Biochemist: A glutamate on one of the target's helices reaches out to the binder's lysines from beside a hydrophobic patch. The target is an ATP-binding cassette domain-containing protein from Fructilactobacillus sanfranciscensis, and the binder is a 64-residue minibinder.

Target sequence: MLKLSGIKMDFDTPVLRNINLQVSANERIAFLGSNGAGKTTLVRIISGSLKPTSGTVERNYNQNLDFGLMTKENTLIESFRVSEMIELTISLNKLTNVNIDEVLNEFGLLDKKKQFVSALSGGQKRKLDLLISSIKPSKLLILDEPTVGMDLETIDFFWRYMDQIKGTVITITHDFNQIDHYFD

Starting binder: QYFIDDKLEIEENDDGTITMKFKSYEFYFDKNLDLISAIDVKKGKKIDATNSQFKRFLLAIFFR

Predicted starting complex, target first:
């Protein structure tokens, strides 16, 4: 499904030396660590936005159609209403039969449907970003520090939602306490 | 010219740039599918759009 073999990435200094990784379908995988440059570089290689210095990436999925990414920083349009962000995402992904109110209610955002994204709290923006990144079924979803800015109730929602997502999910985080609880 | 649904239209201009129309919003992309700017045409105001999620979708449309 995804296989990294001998991945090396050099800029001015080595950032990745010899990364070997094999990810099967329908897995939940956590990448731990404080090395932001290495994690960011790995995400960019997996997403296809960066070519490794050496090594191979093998994908058994369409990189443009079957891949989802929730970045560490929000990519929301602050001047859009919440409903407009979801409608744009639905149109871009050619989704049909999506009940916007039902999806918003699941994420606890129904009462924010007509609000501007700029008016949302940081945690609410992270939930909306998660919704948008995961609304289209994908074979591989990468979540980069997804719980940053979430309160405890929202973090609890996130992990319950993770149980429902189909396909493979890679979560990148430095929070070891949450990892021990979820990935035992 | 690509009609995605009743809300979203994508047009390749003569110079190779791309115009995406969504409701009253227009998004302009260069030849590399990088976002140049976005505007609310009804209000005549620029909007704060970023490029990261659009490029993969445009690549899927033009380079399937």

How do they meet?

Structural biologist: That glutamate is E87, and the patch includes the target's I77, F80, L88 and L92, covered by the binder's strands and helix. All structures and binding effects here are computed, not measured.

Biochemist: What do the mutations L8Y and F57W do? The binder's L8, on a strand, touches the target's S91 and L92, and F57, on the helix, touches L92.

Structural biologist: The design is a poorer predicted binder, so the start remains the running best. Y8 keeps the same partners and W57 adds the target's T89 and I132, but the binder's I4 and D5 lose their contacts. The larger rings may displace that strand.

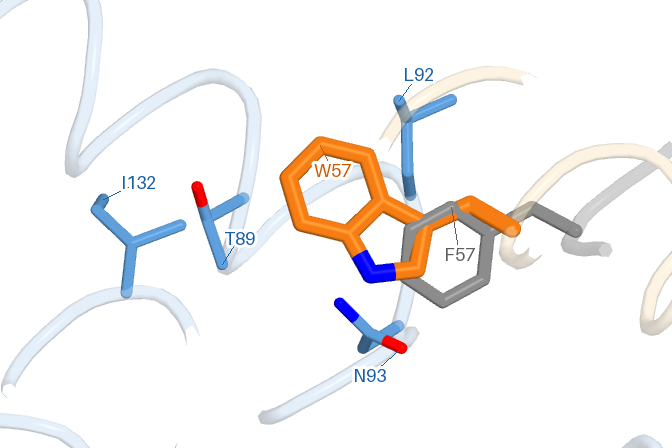
F57W near the target's T89, L92, N93 and I132, with the old side chain gray, the new one orange and target residues blue. These views use one predicted model apiece and draw its polar contacts as dashes; some don't hold up in repeat predictions, and the text doesn't count them.

Biochemist: And K23Y with L59F? Loop residue K23 forms a salt bridge with the target's E87, while helical L59 grazes its N64.

Structural biologist: They are predicted to be harmless, but are not kept. Y23 hydrogen-bonds to E87, K7 loses its salt bridge, and F59 stays peripheral. New packing elsewhere may offset the lost charge pairs.

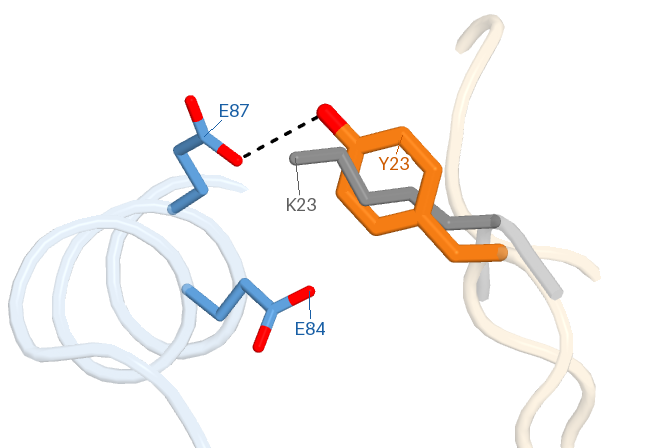
K23Y beside the target's E84 and E87.

Biochemist: What about D48S and S52L? D48, in a loop, lies against the target's I77 and E78 and hydrogen-bonds to E78 and S79. Helical S52 touches T75.

Structural biologist: Predicted binding hardly changes, and neither stays. S48 loses the hydrogen bonds, while L52 adds the target's L69 and T71. Either the effects cancel or neither matters much.

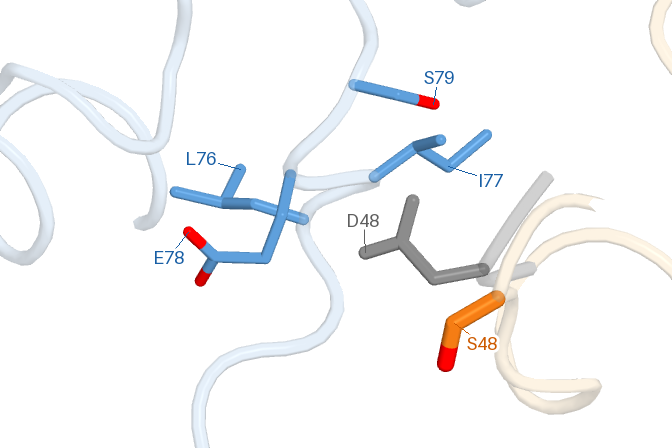
D48S with the target's L76, I77, E78 and S79.

Biochemist: A49K and R56N? Loop residue A49 rests on the target's I77, and helical R56 on its F67.

Structural biologist: That is a predicted loss, and both are dropped. Neither replacement holds a steady contact. Lysine may suit the hydrophobic spot poorly, and asparagine may be too short to reach F67.

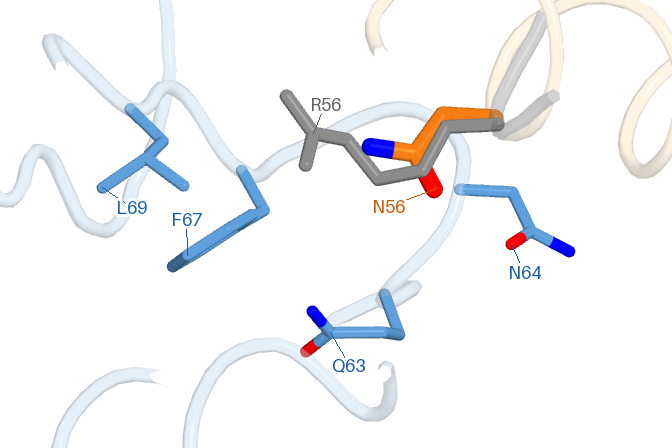
R56N near the target's Q63, N64, F67 and L69.

Biochemist: How about F3Y with L59K? F3, on a strand, has no lasting target contact, and L59 only brushes the target's N64.

Structural biologist: This design is a better predicted binder and becomes the running best. Y3 and K59 engage the target no more than their predecessors, so contacts don't explain the gain.

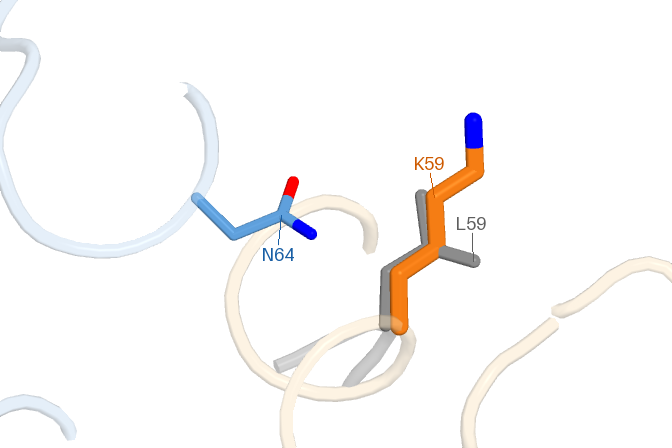
L59K beside the target's N64.

Biochemist: Then L8I and I47V? L8 sits on the target's S91 and L92, and loop residue I47 skims its I77, S79 and F80.

Structural biologist: The predicted loss is large, and both are discarded. Their partners are unchanged, leaving no clear cause. Altered branching at 8 or reduced bulk at 47 could disturb the binder's own packing.

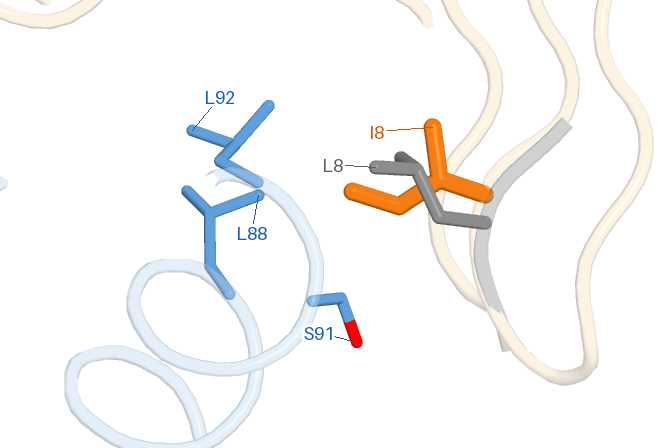
L8I against the target's L88, S91 and L92.

Biochemist: What if S52L comes with D48R? In the running best, D48 merely grazes the target's I77, and S52 touches T75.

Structural biologist: There is no real predicted change, so neither is retained. R48 also just grazes I77, and L52 finds no steady partner. Position 48 seems tolerant even of charge reversal.

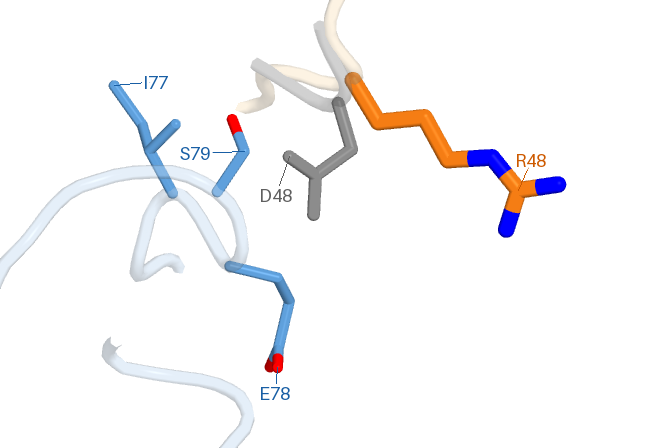
D48R near the target's I77, E78 and S79.

Biochemist: T50N and Q53Y? Loop residue T50 lightly touches the target's T75 and L76, and helical Q53 its T89, L92 and I132.

Structural biologist: They bring a predicted gain and join the running best. N50 settles on the target's T75. Y53 packs against T75, I77, M85, L88, L92 and I132 and hydrogen-bonds to T89, including its backbone. A ring with a polar tip plausibly suits this largely hydrophobic pocket, though the mutations aren't separated.

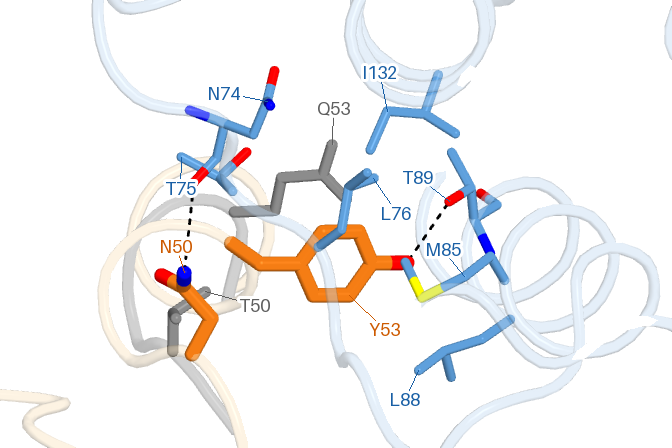
Q53Y and T50N among the target's N74, T75, L76, M85, L88, T89 and I132.

Biochemist: What of K59R and I61E? K59 is at the fringe of the target's N64, and helical I61 brushes its L92.

Structural biologist: The pair is predicted to be harmless, and the running best stands. R59 hydrogen-bonds to the target's N93 and N64 backbone, and E61 packs on N64. But R59 nears the target's K136, and repulsion may cancel any benefit.

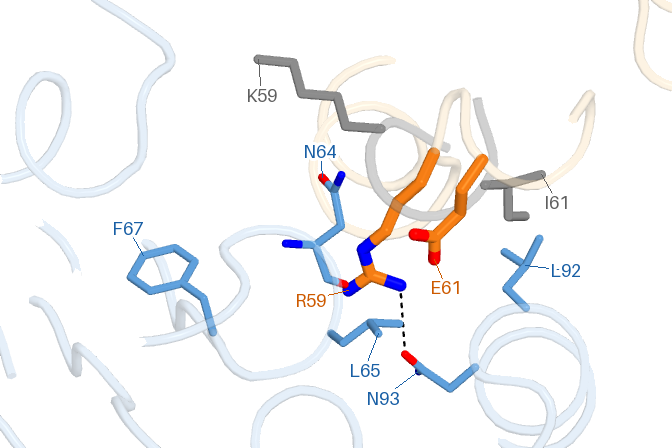
K59R and I61E with the target's N64, L65, F67, L92 and N93.

Biochemist: F57M with R64N? F57 now contacts the target's T89, L92 and N93, while the binder's terminal R64 has no regular partner.

Structural biologist: Together they are predicted to be helpful, and both are carried forward. M57 keeps L92 and N93, the binder's F54 regains L92, and the new asparagine grazes the target's N64. Flexible methionine may fit better beside Y53, though either mutation could be responsible.

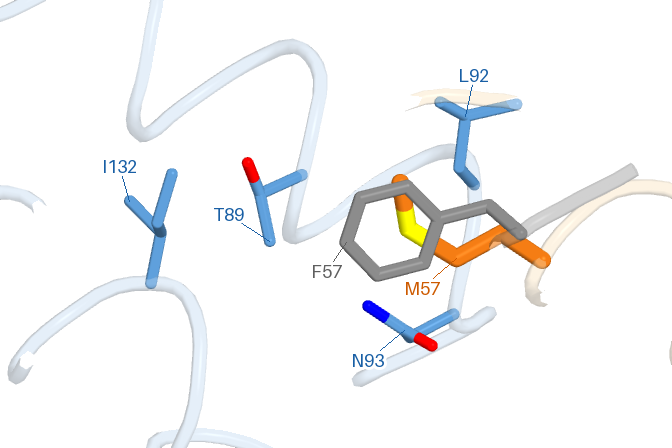
F57M near the target's T89, L92, N93 and I132.

Biochemist: And Y53N with R56T? Y53 occupies the pocket by the target's L88 and T89, and R56 lies on its F67.

Structural biologist: The result is a far poorer predicted binder and is set aside. N53 retains only the target's T75, and T56 has no steady contact. Emptying the pocket probably hurts, perhaps compounded by leaving F67.

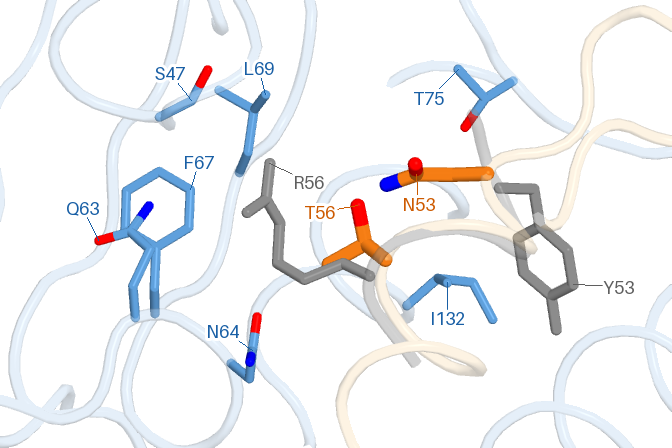
Y53N and R56T with the target's S47, Q63, N64, F67, L69, T75 and I132.

Biochemist: K59L and I61T? At this point K59 rests against the target's N64, and I61 against its L92.

Structural biologist: These are predicted to be harmful and aren't kept. L59 hardly reaches N64, T61 trades packing for hydrogen bonds with the target's L92 backbone and K94, and the binder's M20 leaves L92. Lost hydrophobic cover may matter, and the reversal at 59 fits lysine having helped earlier.

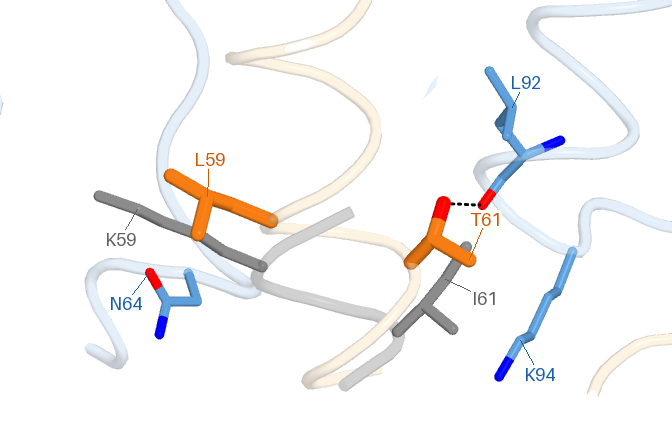
I61T and K59L near the target's N64, L92 and K94.

Biochemist: What happens with A49V and R56Q, where A49 meets the target's I77 and R56 its F67?

Structural biologist: Predicted binding stays about level, and so the running best is unchanged. V49 keeps I77. Q56 keeps F67 and hydrogen-bonds to the target's Q63 and N64 backbone, suggesting that reach matters more than charge here.

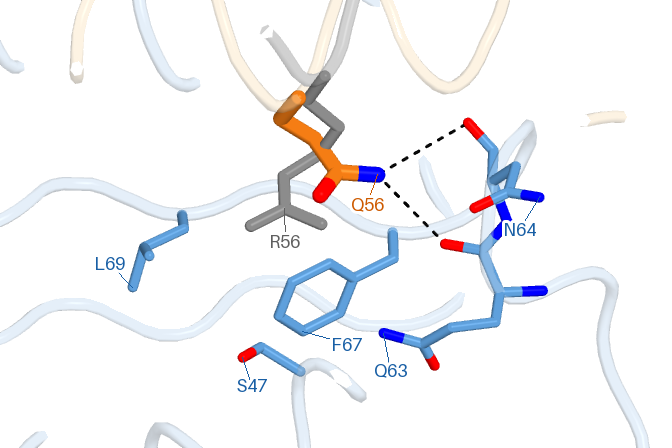
R56Q with the target's S47, Q63, N64, F67 and L69.

Biochemist: And A49V with I47T? A49 is on the target's I77, with I47 just within reach of its I77, S79 and F80.

Structural biologist: A predicted loss follows, and both are left out. V49 holds I77, T47 grazes only S79, and the binder's F27 loses I77. Since A49V was tolerated alongside R56Q, suspicion falls on I47T, which may remove hydrophobic support.

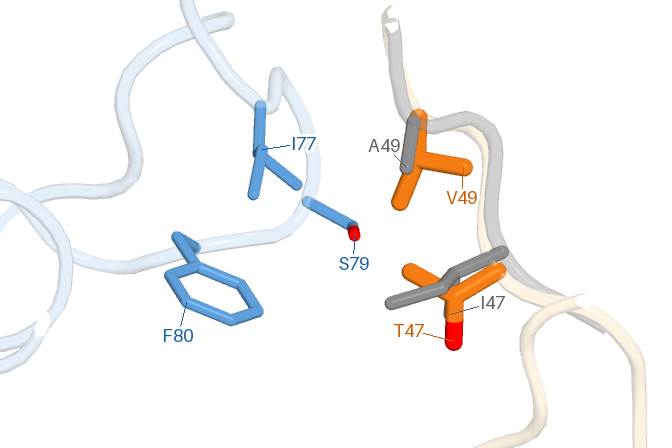
I47T and A49V beside the target's I77, S79 and F80.

Biochemist: R56V and M57H? R56 leans on the target's F67, and M57 on its L92 and N93.

Structural biologist: They are predicted to be very harmful, and neither is adopted. V56 loses F67 and only brushes the target's L69. H57 keeps L92 and hydrogen-bonds to N93, but the binder's M20, K23 and F27 lose contacts. A short side chain at 56, a polar ring at 57, or both may be the cause.

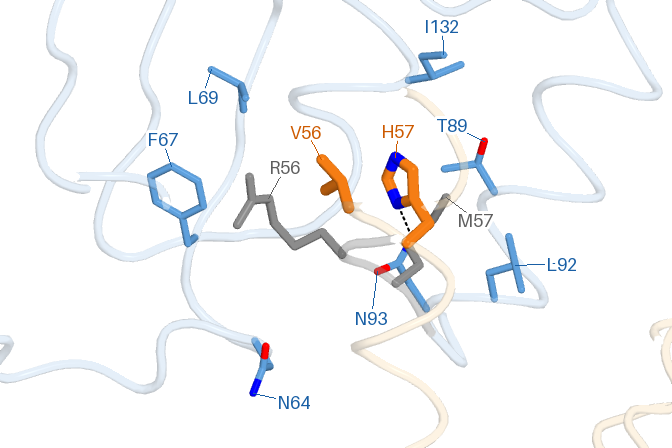
M57H and R56V among the target's N64, F67, L69, T89, L92, N93 and I132.

Biochemist: Which design comes out best overall?

Structural biologist: The one carrying F3Y, T50N, Q53Y, F57M, L59K and R64N. It is a far better predicted binder than the start, with a confidently modelled interface.

Final binder: QYYIDDKLEIEENDDGTITMKFKSYEFYFDKNLDLISAIDVKKGKKIDANNSYFKRMLKAIFFN

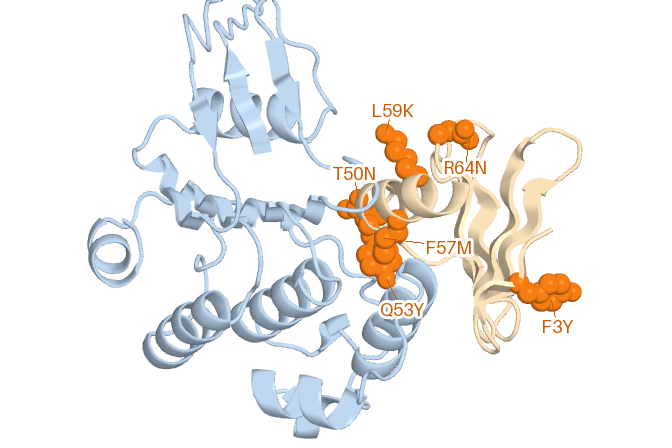
The final complex, with the target pale blue, the binder pale orange and side chains that differ from the start as orange spheres.

Biochemist: So what does this target want?

Structural biologist: The predictions favor hydrophobic cover of the target's I77, F80, L88 and L92, supplied by the binder's L8, M20, F22, Y25, F27, F54, M57 and I61. Tyrosine at binder position 53 appears central, filling the pocket and hydrogen-bonding to the target's T89. At the rim, the binder's K7 and K23 pair with the target's E87, though those salt bridges seem replaceable.

Because mutations came in pairs, preferences at single binder positions are inferences. The predictions favor a long side chain at 56 to reach the target's F67, methionine at 57, lysine or arginine at 59, and alanine or valine at 49, with 48 and 52 permissive. They argue against replacing L8 or I47, shortening 53, putting asparagine, threonine or valine at 56, and using tryptophan or histidine at 57.